The target is a low molecular weight protein arginine phosphatase from Bacillota.

Target sequence: MKEKEKKKILFVCTGNTCRSIMAQALAQKDLEDFEEETGKDLEFYSAGLAALPGEGASPPARQVLEEEGIKVDHHQARLLTPSLVEEAFLVLTMTLRHKETILALMPQAEHKVFTLKEFLLKEGERGPLNVDDPFGQSVESYREIQEEFKKILPRLIDKIKRKD

Starting minibinder sequence: QDVIEEAIEFIREILDADEDDEEAVEKLVYKILEPADAKEVLRKILDKLARELNFKYAQWYMEILENLSSPEQLRAFLKELLKQLKRDRRRQ

The two are predicted to dock like this:
Amino acid sequence: MKEKEKKKILFVCTGNTCRSIMAQALAQKDLEDFEEETGKDLEFYSAGLAALPGEGASPPARQVLEEEGIKVDHHQARLLTPSLVEEAFLVLTMTLRHKETILALMPQAEHKVFTLKEFLLKEGERGPLNVDDPFGQSVESYREIQEEFKKILPRLIDKIKRKD
Amino acid sequence: QDVIEEAIEFIREILDADEDDEEAVEKLVYKILEPADAKEVLRKILDKLARELNFKYAQWYMEILENLSSPEQLRAFLKELLKQLKRDRRRQ
């Protein structure tokens, strides 16, 4: 039996306690609902450029995810490292600045590093490239981000397969 | 300076070991983080790693280091740095 290596999809924000874990959790839920066999080849991760390793998801992020039936009690923030970028099949950043920081330090990763929003744009489509930072804001700001993710993330599995 | 040279020697020993030695890693972490100027010590270690071990990701870790402040962050940073160094050595 051939050993099968999952394709690692890495979401990146600053602290890995808000945006990137929310994106990871929602994408993982979509993957679990996905019944096609090829969807089982994917694994979603997240990390932060300035994460405090081991930190849990922020209380507002946990709250809005739990309202959707998603628990992230097991989340431990990860510091973004070159090996995580090297191991990733695809790196999806929350902002253009995150993408630019990674590529300034690892220009060889250009082929797999995108902002989440640019990656999910349809051909010819234009739109904002950044997911706003909700840090220090109300739970309502987190809900707005979650509603945005719910609108755009369903296309992710199909888009990743086409990039394959 | 003595701290930096001792740390580099200790890193070389950790990298040469066949198995992961958590006790050795913890001793190194303690040695580096004990000084009040731990962040400056780490900068100098990274600089030496770039020159003496041809560590190609030294600039990446330098940029990460500039954004860290807590002892917990520096501890995790050093552990991740050692993992990357060990990975790079096996590739060379």

Nothing here has been measured: all structures and effects on binding are a model's predictions.

The swap E80W ranks worse than the starting design. The binder's Glu80, in helix 5, lies against the target's Thr81, but with tryptophan there the binder cannot be placed reliably. The large ring may not fit, though no dependable contacts are available to show this. The starting design remains the current lead.

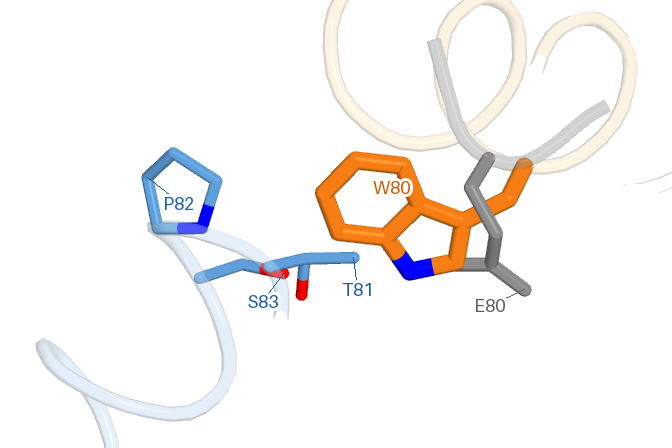
E80W overlaid on the earlier pose, with the old side chain gray, the new one orange and target Thr81, Pro82 and Ser83 blue. Only one of the repeated predictions is pictured each time, with dashes for its possible hydrogen bonds; only those that persist from model to model count as bonds in the text.

With I64Q, the design ranks about the same. In binder helix 4, glutamine keeps isoleucine's contact with the target's Leu79 and adds hydrogen bonds to the target backbone at Leu49 and Leu80. Meanwhile, binder Arg87 loses its salt bridge to target Glu87, possibly offsetting the gain. The swap is not kept.

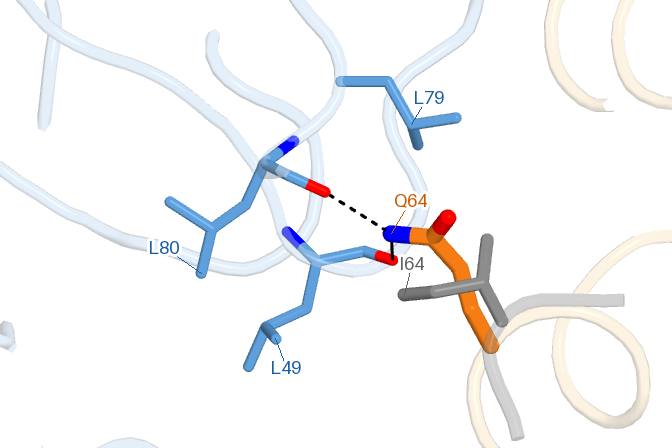
I64Q beside target Leu49, Leu79 and Leu80.

Q84D leaves the ranking essentially unchanged. At this helix 5 position, both glutamine and aspartate hydrogen-bond to the side chain and backbone of the target's Ser83. Aspartate also nestles against that serine, while binder Arg87 ceases to. The two polar side chains appear to do much the same job, and the current lead stands.

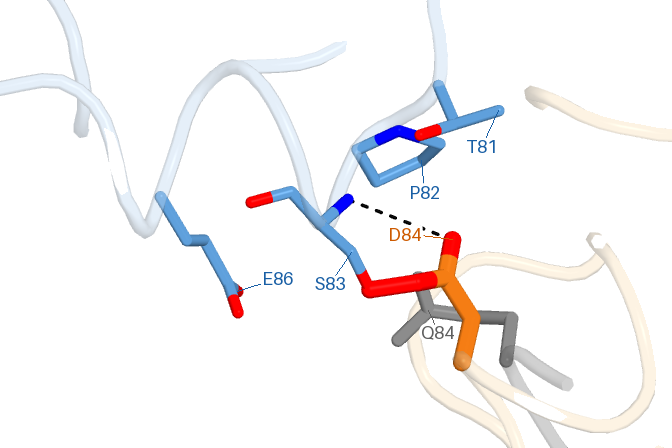
Q84D with target Thr81, Pro82, Ser83 and Glu86.

The combination E63V/L68F/Q84D ranks better and becomes the current lead. Binder Val63, in helix 4, meets the target's Leu105 as glutamate did, but with a wholly nonpolar side chain. In the binder's loop, Leu68 had no consistent partner, whereas Phe68 reaches target Ala50 and Leu79, and the neighboring binder Asn67 now touches Ala50 too. Binder Asp84 retains hydrogen bonding to target Ser83. Since Q84D alone made little difference, better nonpolar coverage is a plausible explanation, but no single swap can take the credit.

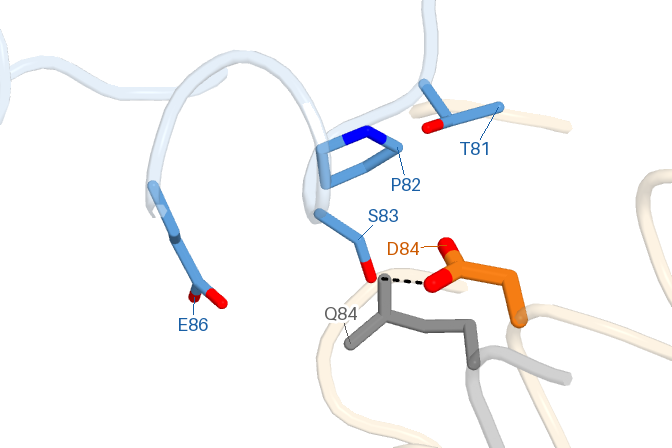
Q84D within the combined design, with target Thr81, Pro82, Ser83 and Glu86.

Y61F ranks better than the current lead and is carried forward. The tyrosine in binder helix 4 rested on the target's Pro82, and phenylalanine contacts both Pro82 and Thr81. Losing the hydroxyl may let the ring settle against this loop without the cost of burying a polar group.

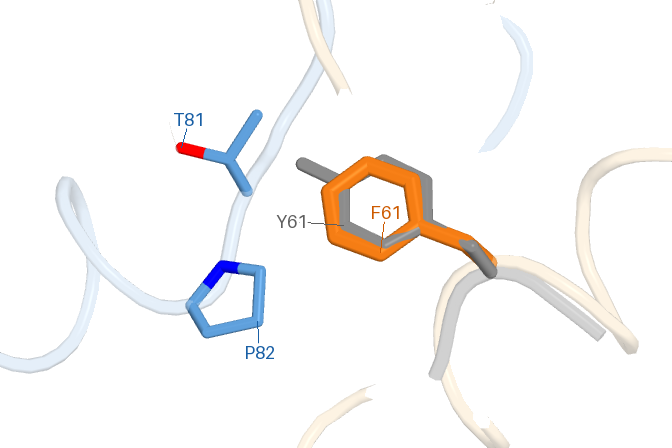
Y61F next to target Thr81 and Pro82.

Made on this background, I64Q ranks far better and gives a new current lead. As before, glutamine preserves the contact with target Leu79 and hydrogen-bonds to the backbone of target Leu49 and Leu80, which isoleucine's side chain cannot do. Binder Asp84 gains packing against target Thr81 and Ser83, while target Glu86 loses its packing with binder Tyr57 and its salt bridge with binder Arg91.

Loops often leave backbone groups free to pair with an amide, yet the same hydrogen bonds brought no benefit earlier. Their value seems to depend on the intervening swaps, perhaps because the nearby nonpolar side chains now steady the glutamine or shelter it from water.

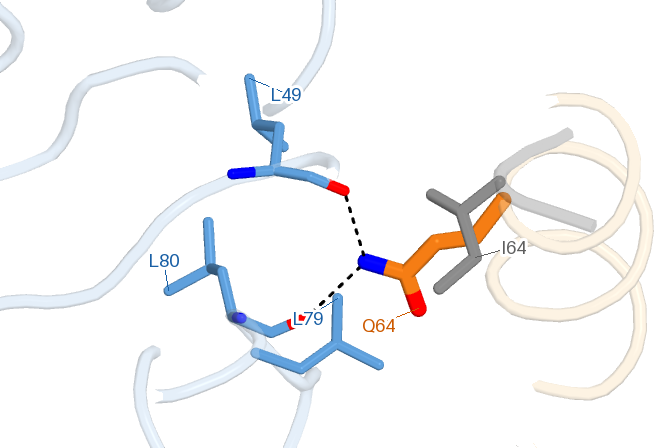
I64Q on the updated binder, with target Leu49, Leu79 and Leu80.

The D88Y design ranks level with the current lead and is set aside. Asp88, in binder helix 5, only grazes the target's Ser83, and tyrosine finds no lasting contact. The salt bridge from binder Arg91 to target Glu86 returns without evident benefit.

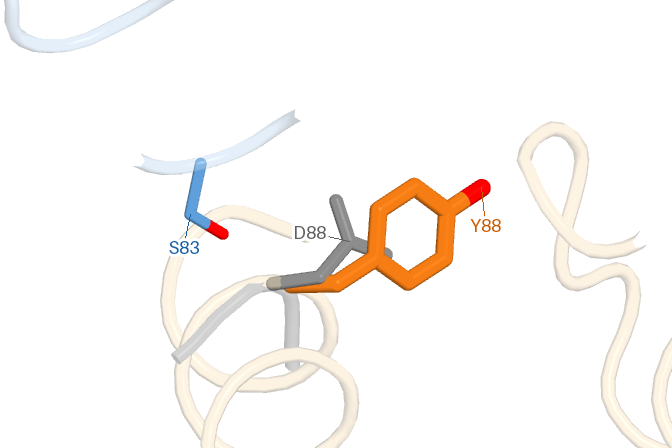
D88Y near target Ser83.

Q59K makes no appreciable difference to the ranking and is not adopted. Gln59, in binder helix 4, just brushes the target's Leu105, while lysine lies more fully against it. Binder Trp60 and Val63 already contact that leucine, so further coverage may add little.

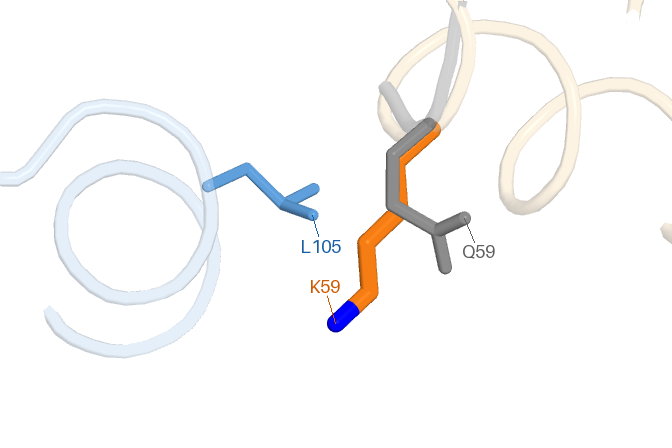
Q59K beside target Leu105.

With F77L, the design ranks far worse, so phenylalanine stays. Either side chain at this helix 5 position makes only marginal contact with the target's Leu79, and the changes appear elsewhere. Binder Asn67 leaves target Ala50, and binder Asp84 loses both hydrogen bonding and packing with target Thr81, although binder Tyr57 and Arg91 regain their earlier contacts with target Glu86. The ring probably supports the interface from within the binder, holding other residues in position.

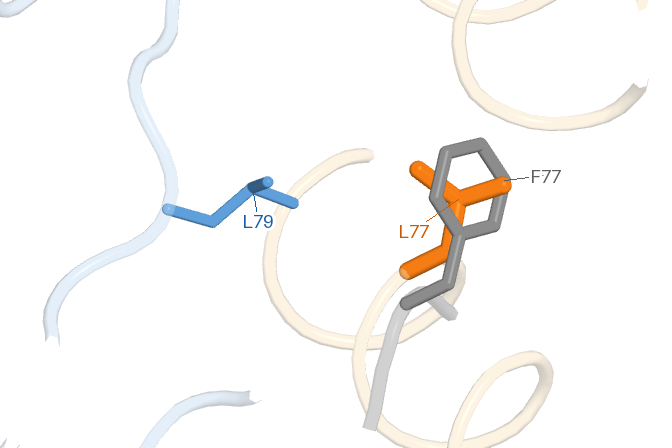
F77L near target Leu79.

S70T ranks about even with the current lead, which is retained. Neither serine nor threonine in this binder loop engages the target consistently, so the added methyl group presumably has nothing to act on.

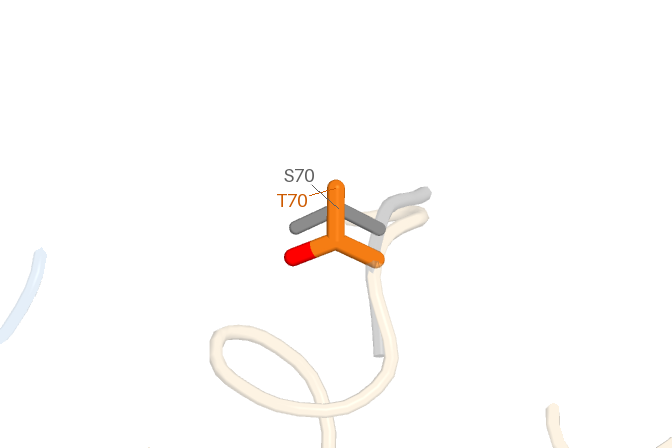
S70T, with no target residue close enough to draw.

The ranking holds steady with E72R, and the swap is dropped. This position in binder helix 5 has no stable target contact before or after, which likely explains why even a charge reversal is tolerated.

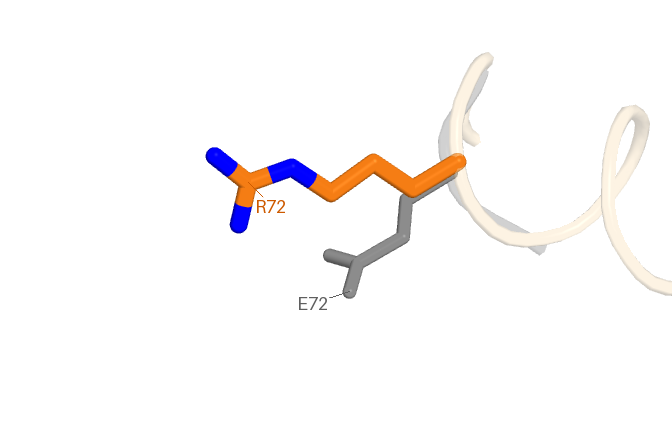
E72R, with no target residue within drawing range.

R87Y ranks much like the current lead and does not replace it. Arg87, in binder helix 5, leans on the target's Ser83 and forms a salt bridge with the target's Glu87. Tyrosine touches both but cannot pair charges. Binder Arg91 shifts its salt bridge from target Glu87 to Glu86, which also gains packing from binder Tyr57 but comes near the like charge of binder Asp88. Binder Trp60 and Asp84 lose packing with target Leu49 and Ser83, respectively. These gains and losses may roughly cancel.

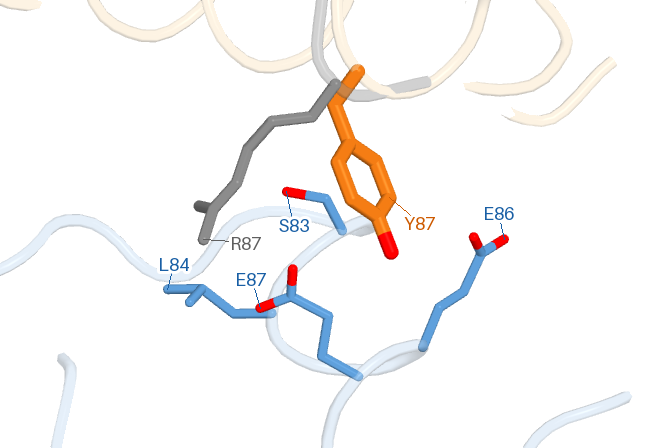
R87Y with target Ser83, Leu84, Glu86 and Glu87.

For Q59K/A76G/D88Y, the ranking is about the same, and none of the swaps is kept. Binder Lys59 again lies against target Leu105, and binder Tyr88 again lacks a regular partner. In helix 5, replacing Ala76 with glycine nearly removes the binder's contact there with target Pro53, while binder Tyr57 and Arg91 recover contacts with target Glu86. The alanine's methyl group appears dispensable, at least in this combination.

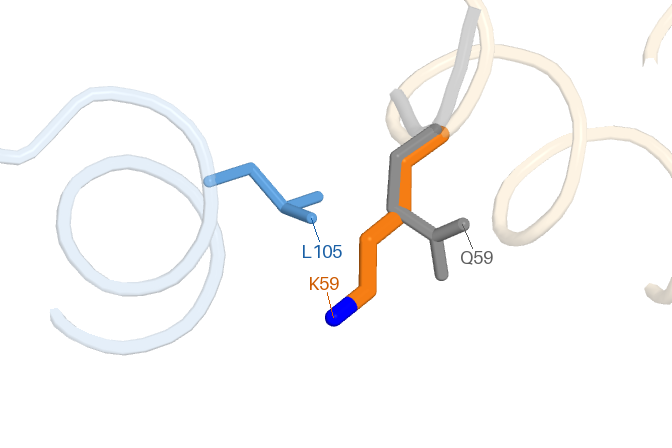
Q59K within the combined design, beside target Leu105.

E80Q ranks worse and is discarded. In the current lead, binder Glu80 sits against target Pro53 and Leu79. Glutamine keeps Leu79 but trades Pro53 for target Thr81, and binder Tyr57 regains packing with target Glu86. Because glutamine is close to glutamate in size, bulk alone cannot explain both this result and E80W. The negative charge may matter, although no salt bridge is seen to account for it.

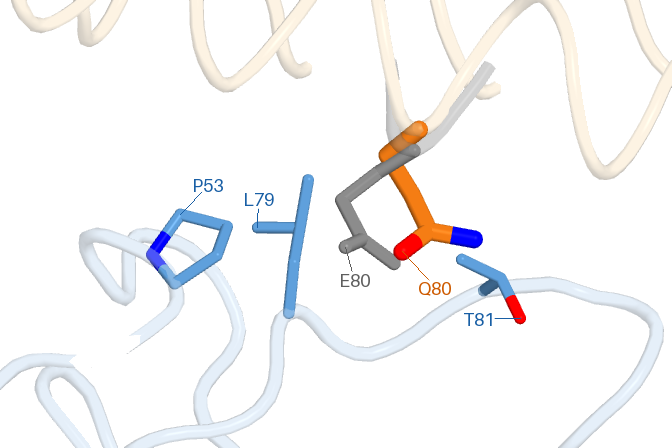
E80Q among target Pro53, Leu79 and Thr81.

The Y57H/F61R/A76L design ranks far worse and is not carried forward. Before the swaps, Tyr57 in a binder loop contacts target Pro82 and Met106 and hydrogen-bonds to target Glu86 and Gln108. Binder Phe61 covers target Thr81 and Pro82, and binder Ala76 meets target Pro53. Afterward, no trustworthy arrangement of the complex emerges. A shorter ring at 57, a charge in place of the nonpolar ring at 61 or crowding at 76 could each contribute, but their effects cannot be separated.

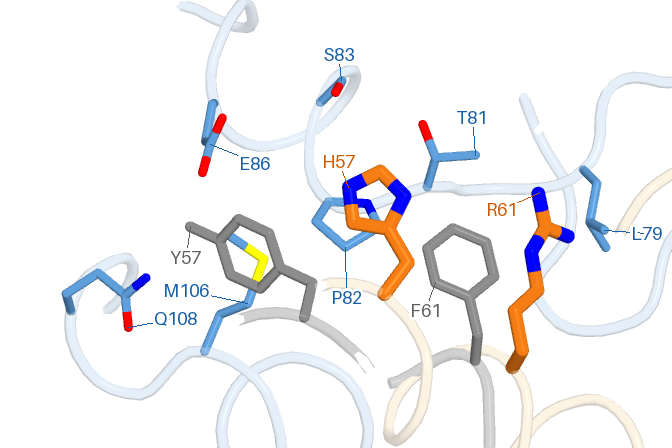
Y57H and F61R with target Leu79, Thr81, Pro82, Ser83, Glu86, Met106 and Gln108.

The best design overall carries Y61F/E63V/I64Q/L68F/Q84D. It ranks far better than the start, and its interface is predicted with confidence.

Final sequence: QDVIEEAIEFIREILDADEDDEEAVEKLVYKILEPADAKEVLRKILDKLARELNFKYAQWFMVQLENFSSPEQLRAFLKELLKDLKRDRRRQ

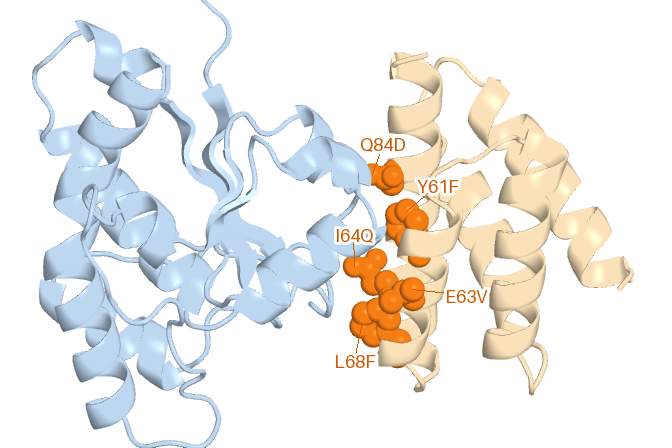
The whole final complex, with the target pale blue, the binder pale orange and side chains that differ from the start as orange spheres.

The predictions favor a binder that covers the target's Leu79 to Pro82 loop and its flanks with nonpolar side chains while pairing with the exposed backbone. Binder Trp60, never varied, is central to the modelled interface: it spans target Leu49, Leu80 to Pro82, Ile102, Leu105 and Met106, and hydrogen-bonds to the Leu80 backbone. Around it, the favored binder has Tyr57, Phe61, Val63 and Phe68. In that setting, an amide at binder position 64 that reaches the target backbone brings a large predicted gain.

Along binder helix 5, the predictions favor phenylalanine at 77 and glutamate at 80, with a hydrogen-bond acceptor at 84 facing target Thr81 and Ser83. Binder positions 59, 70, 72, 87 and 88 tolerate the swaps tried, and a salt bridge to target Glu86 appears optional. The binder changes to avoid are leucine at 77, tryptophan or glutamine at 80, and the combination Y57H/F61R/A76L.